# Substitutions in a minibinder against an actinomycete decarboxylase

The surface this binder covers is a mix of helices and loops, with nonpolar patches set among several arginines. It belongs to 2-oxo-4-hydroxy-4-carboxy-5-ureidoimidazoline decarboxylase from Actinomycetes. However plausible they look, all structures and binding outcomes here are computed, not measured.

The target: MRQLSQEDLRACCASTAWVAAVSERQPYGDLAALTEASEAAMATLSWADVEEALAAHPRIGERPAGERKEAAWSRKEQAGTATAGQAVLDAIREGNAAYEERFGHVYLVCATGRSAEEMLARLRGRLGSDAETERETVRGELSAIVRLRLARLWEGER

The starting minibinder, 84 residues long: SGDPLLELLANMFPEERREFFKENRGVVAALVNAYLFDAENVEEVMLSLSDEEFDALLDEYLESPLVKQIFREFYEFVKEEANQ

Here is the predicted structure of the unmutated complex.
Amino acid sequence: MRQLSQEDLRACCASTAWVAAVSERQPYGDLAALTEASEAAMATLSWADVEEALAAHPRIGERPAGERKEAAWSRKEQAGTATAGQAVLDAIREGNAAYEERFGHVYLVCATGRSAEEMLARLRGRLGSDAETERETVRGELSAIVRLRLARLWEGER
Amino acid sequence: SGDPLLELLANMFPEERREFFKENRGVVAALVNAYLFDAENVEEVMLSLSDEEFDALLDEYLESPLVKQIFREFYEFVKEEANQ
């Protein structure tokens, strides 16, 4: 049986309601029991509870090389046409900016089994969804992400 | 706004990231280039560096331990692929 700290639970999902519901059912005997309790808690969250989790979603605060005075590597080659990989990256970044502008929160997508092209296609499709449909999609993605974070937490190192 | 590809990678286990690198090598190379280099042939630049030189660049130009880990994982992936 394991007792998980509220700090560790909050790192998996920053919803106060979710942390309270999962904490109330401690201790847990295995990951399956913890996962079941988490999914039951996720099903009870209001949209405001989901927004709380989205607002706390980790942001990668690194500065791209173009925003710094100099890149780590000096440019020596001729300027070239963007690669296919660069084109996909640029499209994801552009779509993400449009998504956040329209919906007012991060673009949330679970990583499991998805390519960058699939991520881009899903982003474009979701950008066109009405708000209620997108909220339902966000709930599903958040639940999947939380499941992965709990597995990492349970293993004690990740 | 954030960087959705980096955030996606940050939520993967290392084994999942390795599979992602196999399927999305060009996009991940472009990502590394956007944060570390301004190179036309970023994988060639990466292969020209010793492990110590690459680690020094990570430490000098990045702050997030997780981003450093992800980029180091991709560097190892690129080296392994070049040896095949």
């Amino acid at each position: 049986m394991r007792q998980l700290s509220q700090e560790d639970l909050r790192a998996c999902c920053a919803s106060t309601a979710w942390v309270a519901a999962v904490s109330e059912r401690q201790p847990y005997g295995d990951l399956a029991a913890l996962t079941e309790a988490s999914e039951a808690a996720m099903a009870t969250l209001s949209w405001a509870d989901v927004e709380e989790a989205l607002a706390a979603h980790p942001r990668i605060g690194e500065r791209p090389a173009g925003e710094r005075k100099e890149a780590a590597w000096s440019r020596k080659e001729q300027a070239g046409t963007a690669t296919a990989g660069q084109a996909v990256l640029d499209a994801i970044r552009e779509g993400n900016a449009a998504y956040e502008e329209r919906f007012g929160h991060v673009y949330l997508v679970c990583a499991t089994g998805r390519s960058a092209e699939e991520m881009l296609a899903r982003l474009r499709g979701r950008l066109g969804s009405d708000a209620e449909t997108e909220r339902e999609t966000v709930r599903g993605e958040l639940s999947a992400i939380v499941r992965l974070r709990l597995a990492r937490l349970w293993e004690g190192e990740r | 706004s954030g960087d959705p590809l980096l955030e996606l990678l940050a939520n993967m286990f290392p084994e999942e990231r390795r599979e992602f690198f196999k399927e999305n090598r060009g996009v991940v190379a472009a990502l590394v280039n956007a944060y570390l280099f301004d190179a036309e042939n970023v994988e060639e630049v990466m292969l020209s560096l010793s492990d110590e030189e690459f680690d020094a660049l990570l430490d000098e130009y990045l702050e997030s331990p997780l981003v450093k880990q992800i980029f180091r994982e991709f560097y190892e992936f690129v080296k392994e692929e070049a040896n095949q």

Each design is made from, and compared with, the best so far: the incumbent.

1. Does F13D make this a weaker binder? Yes, it is predicted to be far weaker. The binder's Phe13 sits in a loop against target Arg152. Aspartate might seem a natural partner for arginine, but it yields no reliable bound structure, suggesting that a broad ring matters more here than opposite charge.

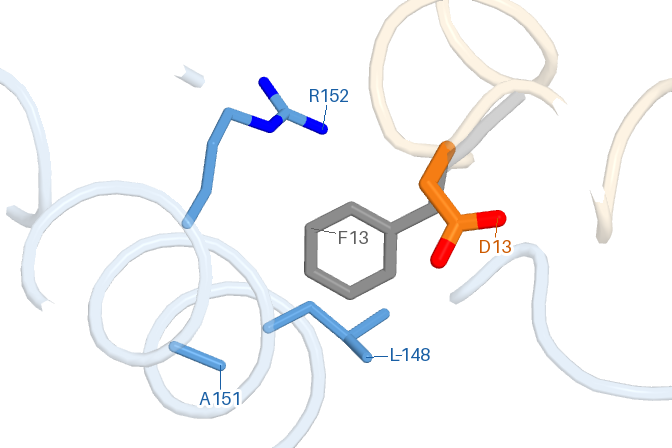
F13D overlaid on the earlier pose near target Leu148, Ala151 and Arg152, with the old side chain gray, the new one orange and target residues blue. Here and below, any dashes link polar atoms that lie close in one sampled model; the text goes by what most predictions agree on, which may be fewer bonds.

2. Is binding enhanced by V27A? No, predicted binding is greatly diminished. Val27, on binder helix 2, nestles against target Gly85, Val88 and Ala116. With alanine the binder cannot be placed with confidence, probably because a lone methyl leaves that space underfilled.

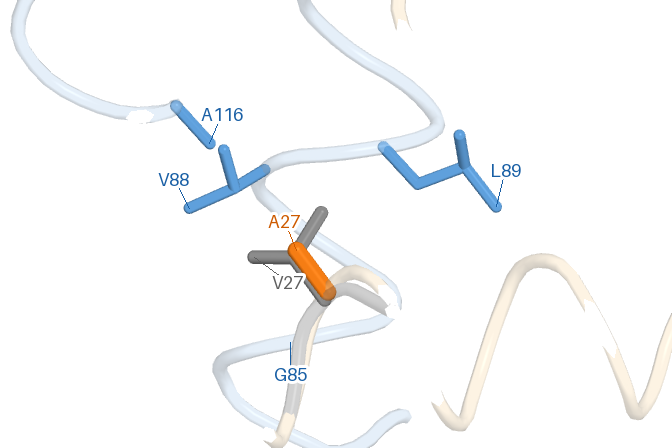
V27A overlaid on the earlier pose, with target Gly85, Val88, Leu89 and Ala116.

3. Does F20V retain, exceed or fall short of the incumbent's binding? It falls far short in the prediction. Phe20, also on binder helix 2, lies against target Arg114. Valine likely lacks the ring's reach, and no convincing complex emerges.

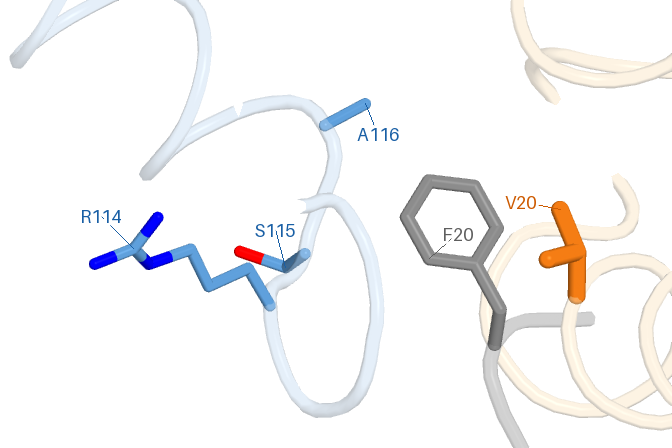
F20V beside target Arg114, Ser115 and Ala116.

4. Should we expect L36V to keep, gain or lose binding? It is expected to lose binding. Leu36, on binder helix 2, makes a backbone-to-backbone hydrogen bond with target Ala72, whereas valine holds no lasting contact. Valine branches close to the main chain and suits helices less well, which may disturb that bond.

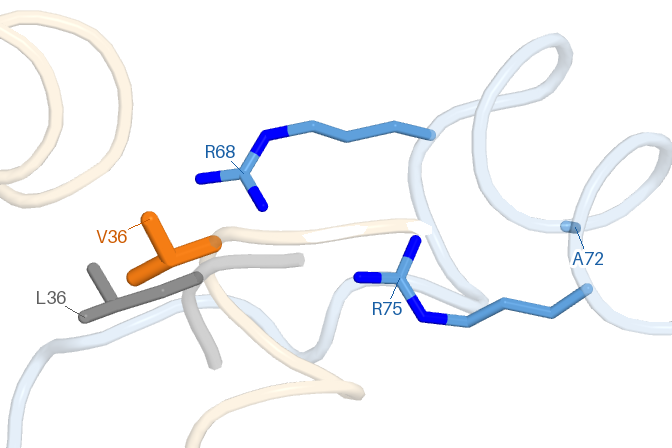
L36V beside target Arg68, Ala72 and Arg75.

5. What's the verdict on E23I? Favorable: stronger predicted binding. On binder helix 2, Glu23 only grazes target Ser115, while isoleucine rests against both Gly113 and Ser115. A nonpolar side chain seems to cover this loop better. Elsewhere, binder Glu7 gains a salt bridge to target Arg59. This design becomes the incumbent.

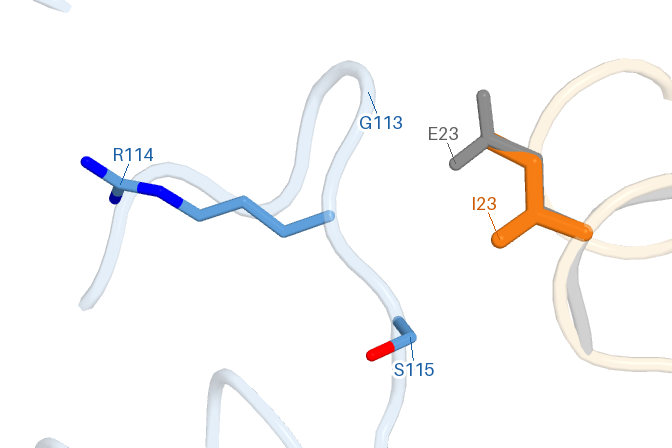
E23I with target Gly113, Arg114 and Ser115, the old binder overlaid on the new pose.

6. Would E7N loosen the binder's grip? No, the modelled grip stays about the same. On binder helix 1, asparagine gives up Glu7's salt bridge to target Arg59 and its packing against Ile60, but keeps the hydrogen bond to Ile60's backbone. The charge appears dispensable. The incumbent keeps glutamate.

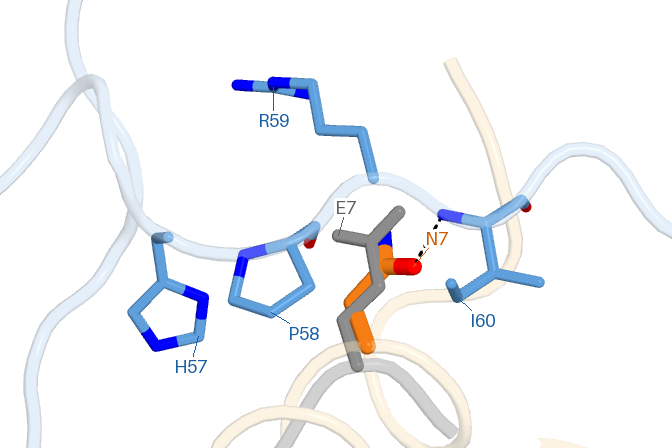
E7N beside target His57, Pro58, Arg59 and Ile60.

7. Does F20I+V67N weaken binding? Yes, severely, by prediction. In the incumbent, Phe20 touches target Ala111 and Met119, and Val67, on binder helix 5, touches target Ile60 and Glu62. The new design has no dependable placement. Losing the ring would echo F20V, but the asparagine may contribute too.

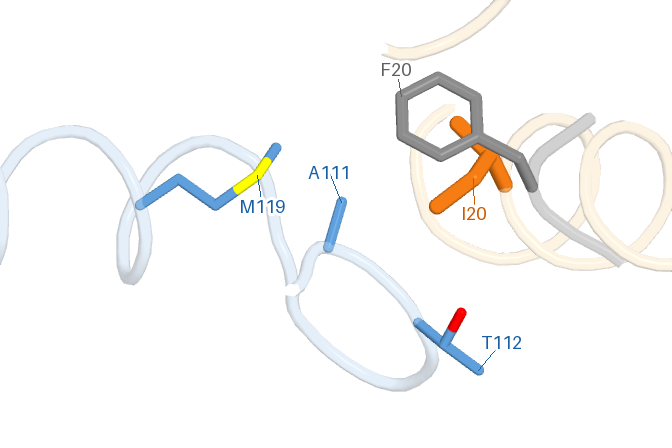
F20I beside target Ala111, Thr112 and Met119.

8. Does D3Y+V27D enhance binding? No, computed binding drops sharply, leaving no credible complex. Tyrosine cannot make the salt bridge from the binder's loop residue Asp3 to target Arg93, and aspartate brings charge to Val27's nonpolar seat by target Val88 and Ala116. Either could be responsible.

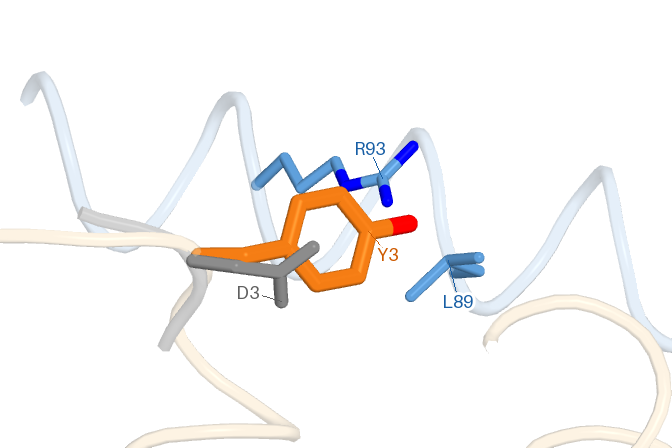
D3Y overlaid on the earlier pose, with target Leu89 and Arg93.

9. Does N24Q match, beat or trail the incumbent? It is predicted to trail by a long way. Asn24, on binder helix 2, hydrogen-bonds to the backbone of target Arg114 and Ala116. Glutamine offers the same amide one carbon farther out, yet gives no trustworthy bound structure, so exact reach probably matters.

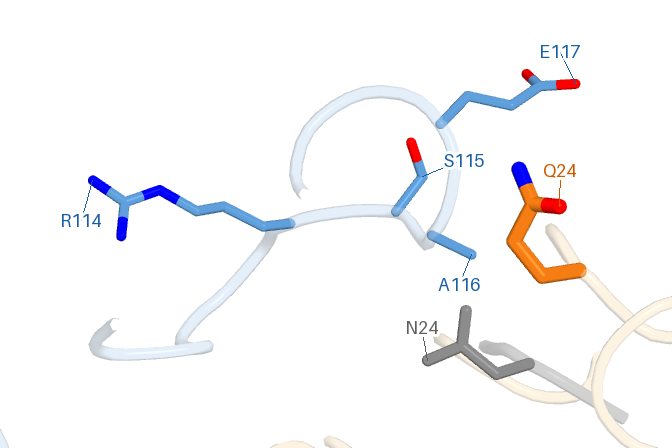
N24Q beside target Arg114, Ser115, Ala116 and Glu117.

10. Is N11T+V27S likely to keep, gain or lose binding? A large loss is predicted, and the binder's placement becomes uncertain. Asn11, on binder helix 1, hydrogen-bonds to target His57, which threonine may not reach. Serine leaves binder position 27 small and polar beside target Val88. That fits V27A, though the two substitutions cannot be separated.

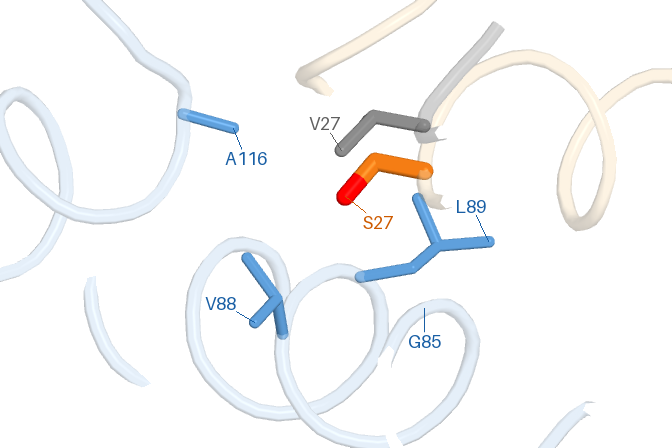
V27S beside target Gly85, Val88, Leu89 and Ala116.

11. How does L8I fare? Very favorably: predicted binding is much stronger. On binder helix 1, Leu8 touches target Ala111 and Met119; isoleucine keeps Met119 and trades Ala111 for Val109. Binder Met12 picks up target Ala111, and binder Phe13 adds target Arg149. Moving one methyl branch apparently improves the fit to this nonpolar patch. L8I joins E23I in the incumbent.

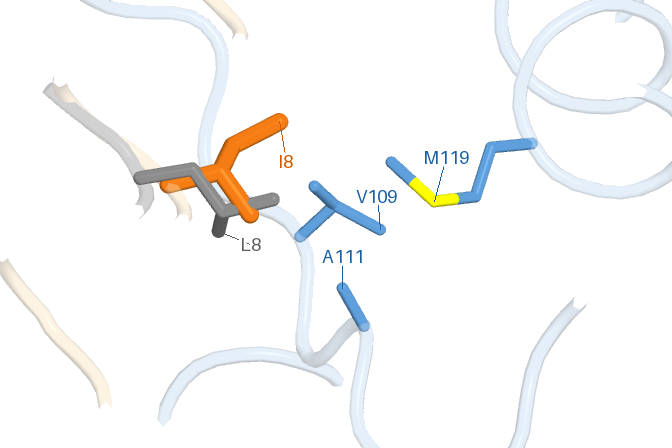
L8I beside target Val109, Ala111 and Met119.

12. Would A34D+V67A cost the binder its grip? No, the modelled grip tightens. On binder helix 2, aspartate keeps Ala34's backbone bond to target Ala65 and loses its contact with Trp73. It adds hydrogen bonds with target Arg68 and Gln86 and a salt bridge to Arg93, though it sits near the like-charged Asp90. Binder Ala67 keeps target Glu62 but releases Ile60. Neither substitution can take sole credit, and both are carried forward.

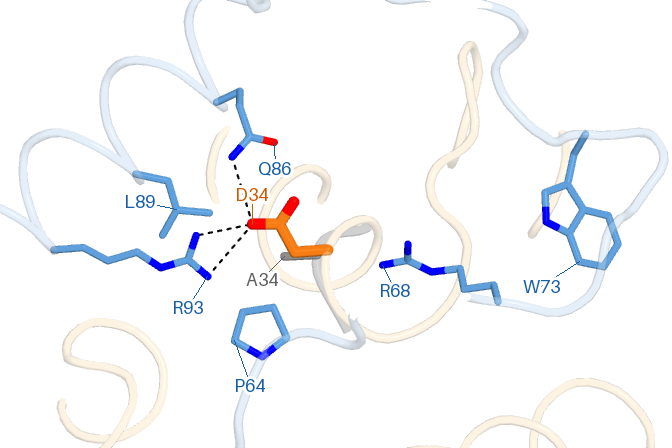
A34D among target Pro64, Arg68, Trp73, Gln86, Leu89 and Arg93.

13. Is the binder weaker with I23H? Yes, it is predicted to be weaker. The binder's Ile23 covers target Gly113 and Ser115, while histidine finds no stable partner. As with glutamate, a more polar side chain seems to settle poorly on this loop.

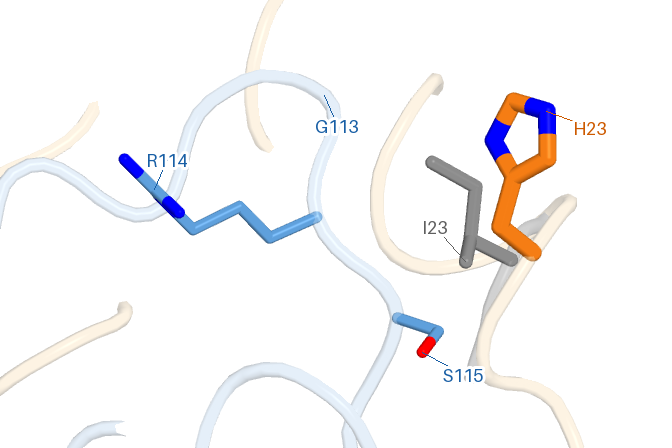
I23H beside target Gly113, Arg114 and Ser115.

14. Is binding improved by Y61Q? No, computed binding is essentially unaltered. Tyr61, on binder helix 4, leans on target Arg68; glutamine instead hydrogen-bonds to the backbone of target Lys69. One contact may offset the other. The incumbent keeps tyrosine.

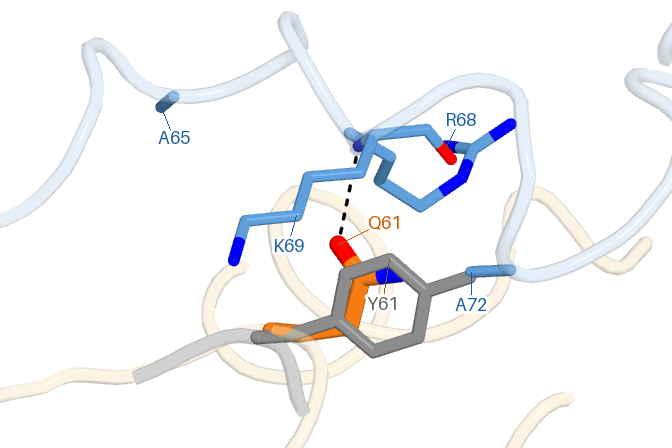
Y61Q beside target Ala65, Arg68, Lys69 and Ala72.

15. Does E7L+E15Y retain, exceed or fall short of the incumbent's binding? It is predicted to fall far short. Leucine at binder position 7 only brushes the target, losing the Arg59 salt bridge and the Ile60 backbone bond. On binder helix 2, Tyr15 replaces Glu15's salt bridge to target Arg152 with simple packing. Since E7N is tolerated, the lost backbone bond and the change at position 15 are likelier causes than Glu7's missing charge.

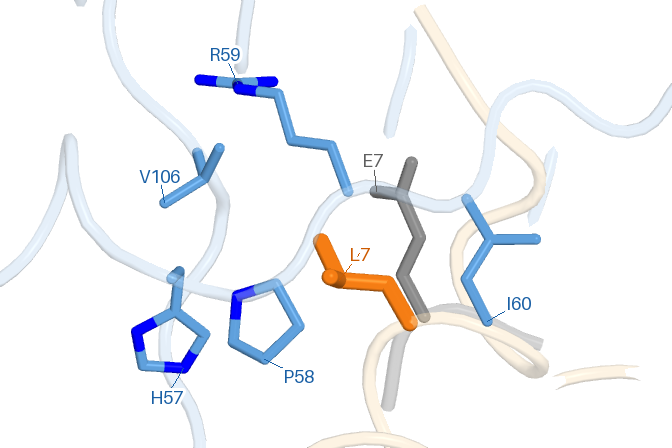
E7L beside target His57, Pro58, Arg59 and Ile60.

16. Should L6H+E63N keep, gain or lose binding? It is expected to lose a great deal. Leu6, on binder helix 1, touches target Ile60 and Glu62; histidine keeps only Ile60. In a binder loop, Asn63 loses Glu63's backbone hydrogen bond to target Glu62. Binder Glu7 also lets go of target Ile60, so the pair may unsettle the hold on this whole loop.

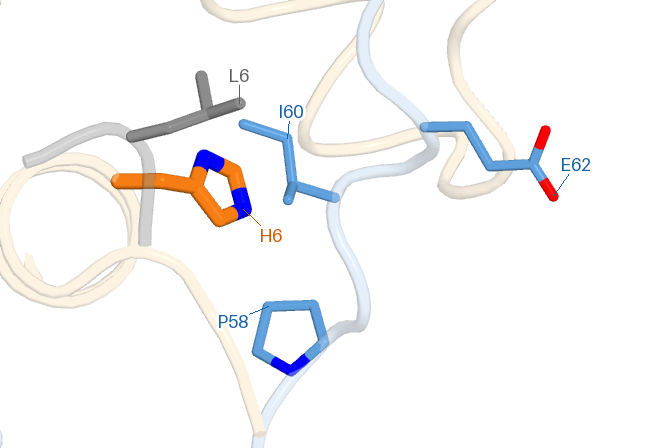
L6H beside target Pro58, Ile60 and Glu62.

17. What's the verdict on D34V? Indifferent: no real change in predicted binding. Valine drops binder Asp34's bonds to target Arg68, Gln86 and Arg93, but keeps the Ala65 backbone bond, touches Pro64 and avoids the like charge of Asp90. Binder Tyr35 now hydrogen-bonds to target Arg93. The salt bridge looks replaceable, though the incumbent keeps aspartate.

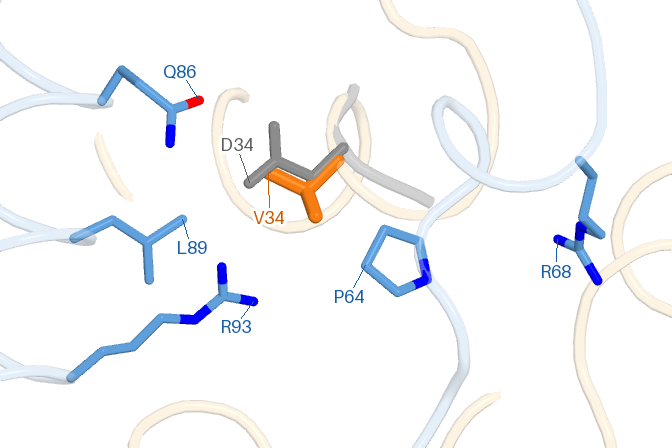
D34V among target Pro64, Arg68, Gln86, Leu89 and Arg93.

18. Would the binder lose grip with S64Y? Yes, its modelled grip loosens. Ser64, in a binder loop, touches target Glu62 and hydrogen-bonds to it through its own backbone. Tyrosine lies against target Ile60 and Gly61 instead, and that packing apparently fails to repay the lost bond.

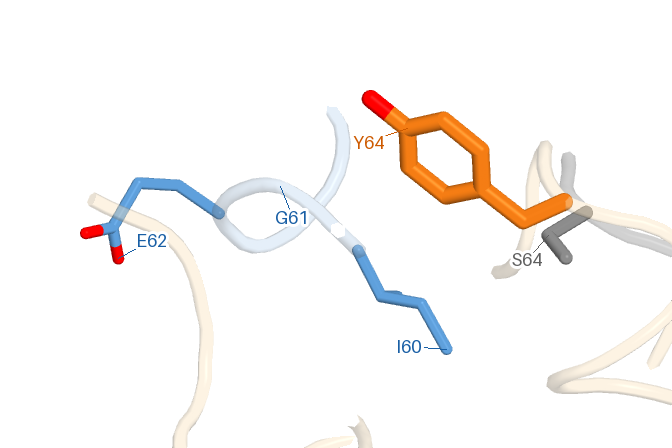
S64Y beside target Ile60, Gly61 and Glu62.

The best design overall is L8I+E23I+A34D+V67A. It has a confidently modelled interface and is predicted to bind far better than the start.

Its sequence: SGDPLLEILANMFPEERREFFKINRGVVAALVNDYLFDAENVEEVMLSLSDEEFDALLDEYLESPLAKQIFREFYEFVKEEANQ

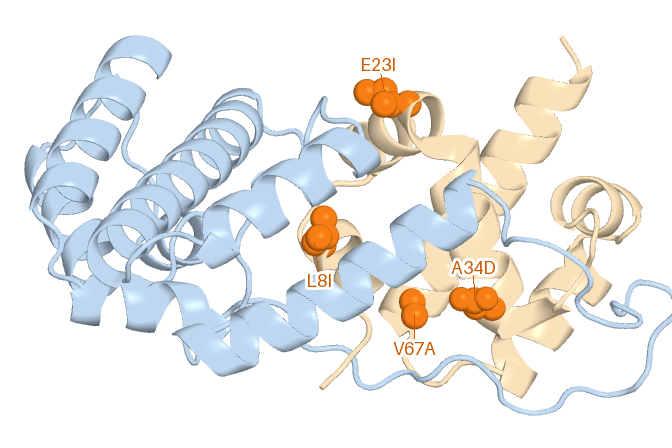
The whole final complex, with the target pale blue, the binder pale orange and the side chains that differ from the start as orange spheres.

What does this target want from a binder? The predictions favor closely fitted nonpolar side chains on and between the binder's first two helices: Ile8 against target Val109 and Met119, Ile23 over target Gly113 and Ser115, Val27 beside target Val88 and Ala116, and aromatic rings at binder positions 13 and 20.

They also favor keeping hydrogen bonds that involve backbone. These run from binder Asn24 to target Arg114 and Ala116, from glutamate or asparagine at binder position 7 to target Ile60, from binder Leu36 to target Ala72, and from the binder loop around Ser64 to target Glu62. There is more freedom at binder position 34, which takes aspartate or valine, and at 61, which takes tyrosine or glutamine.

On the binder, the predictions argue against shrinking Phe20 or Val27, lengthening Asn24, putting valine at 36, a polar residue at 23 or a bulky one at 64, and trading Phe13 for an acid merely because a target arginine is near.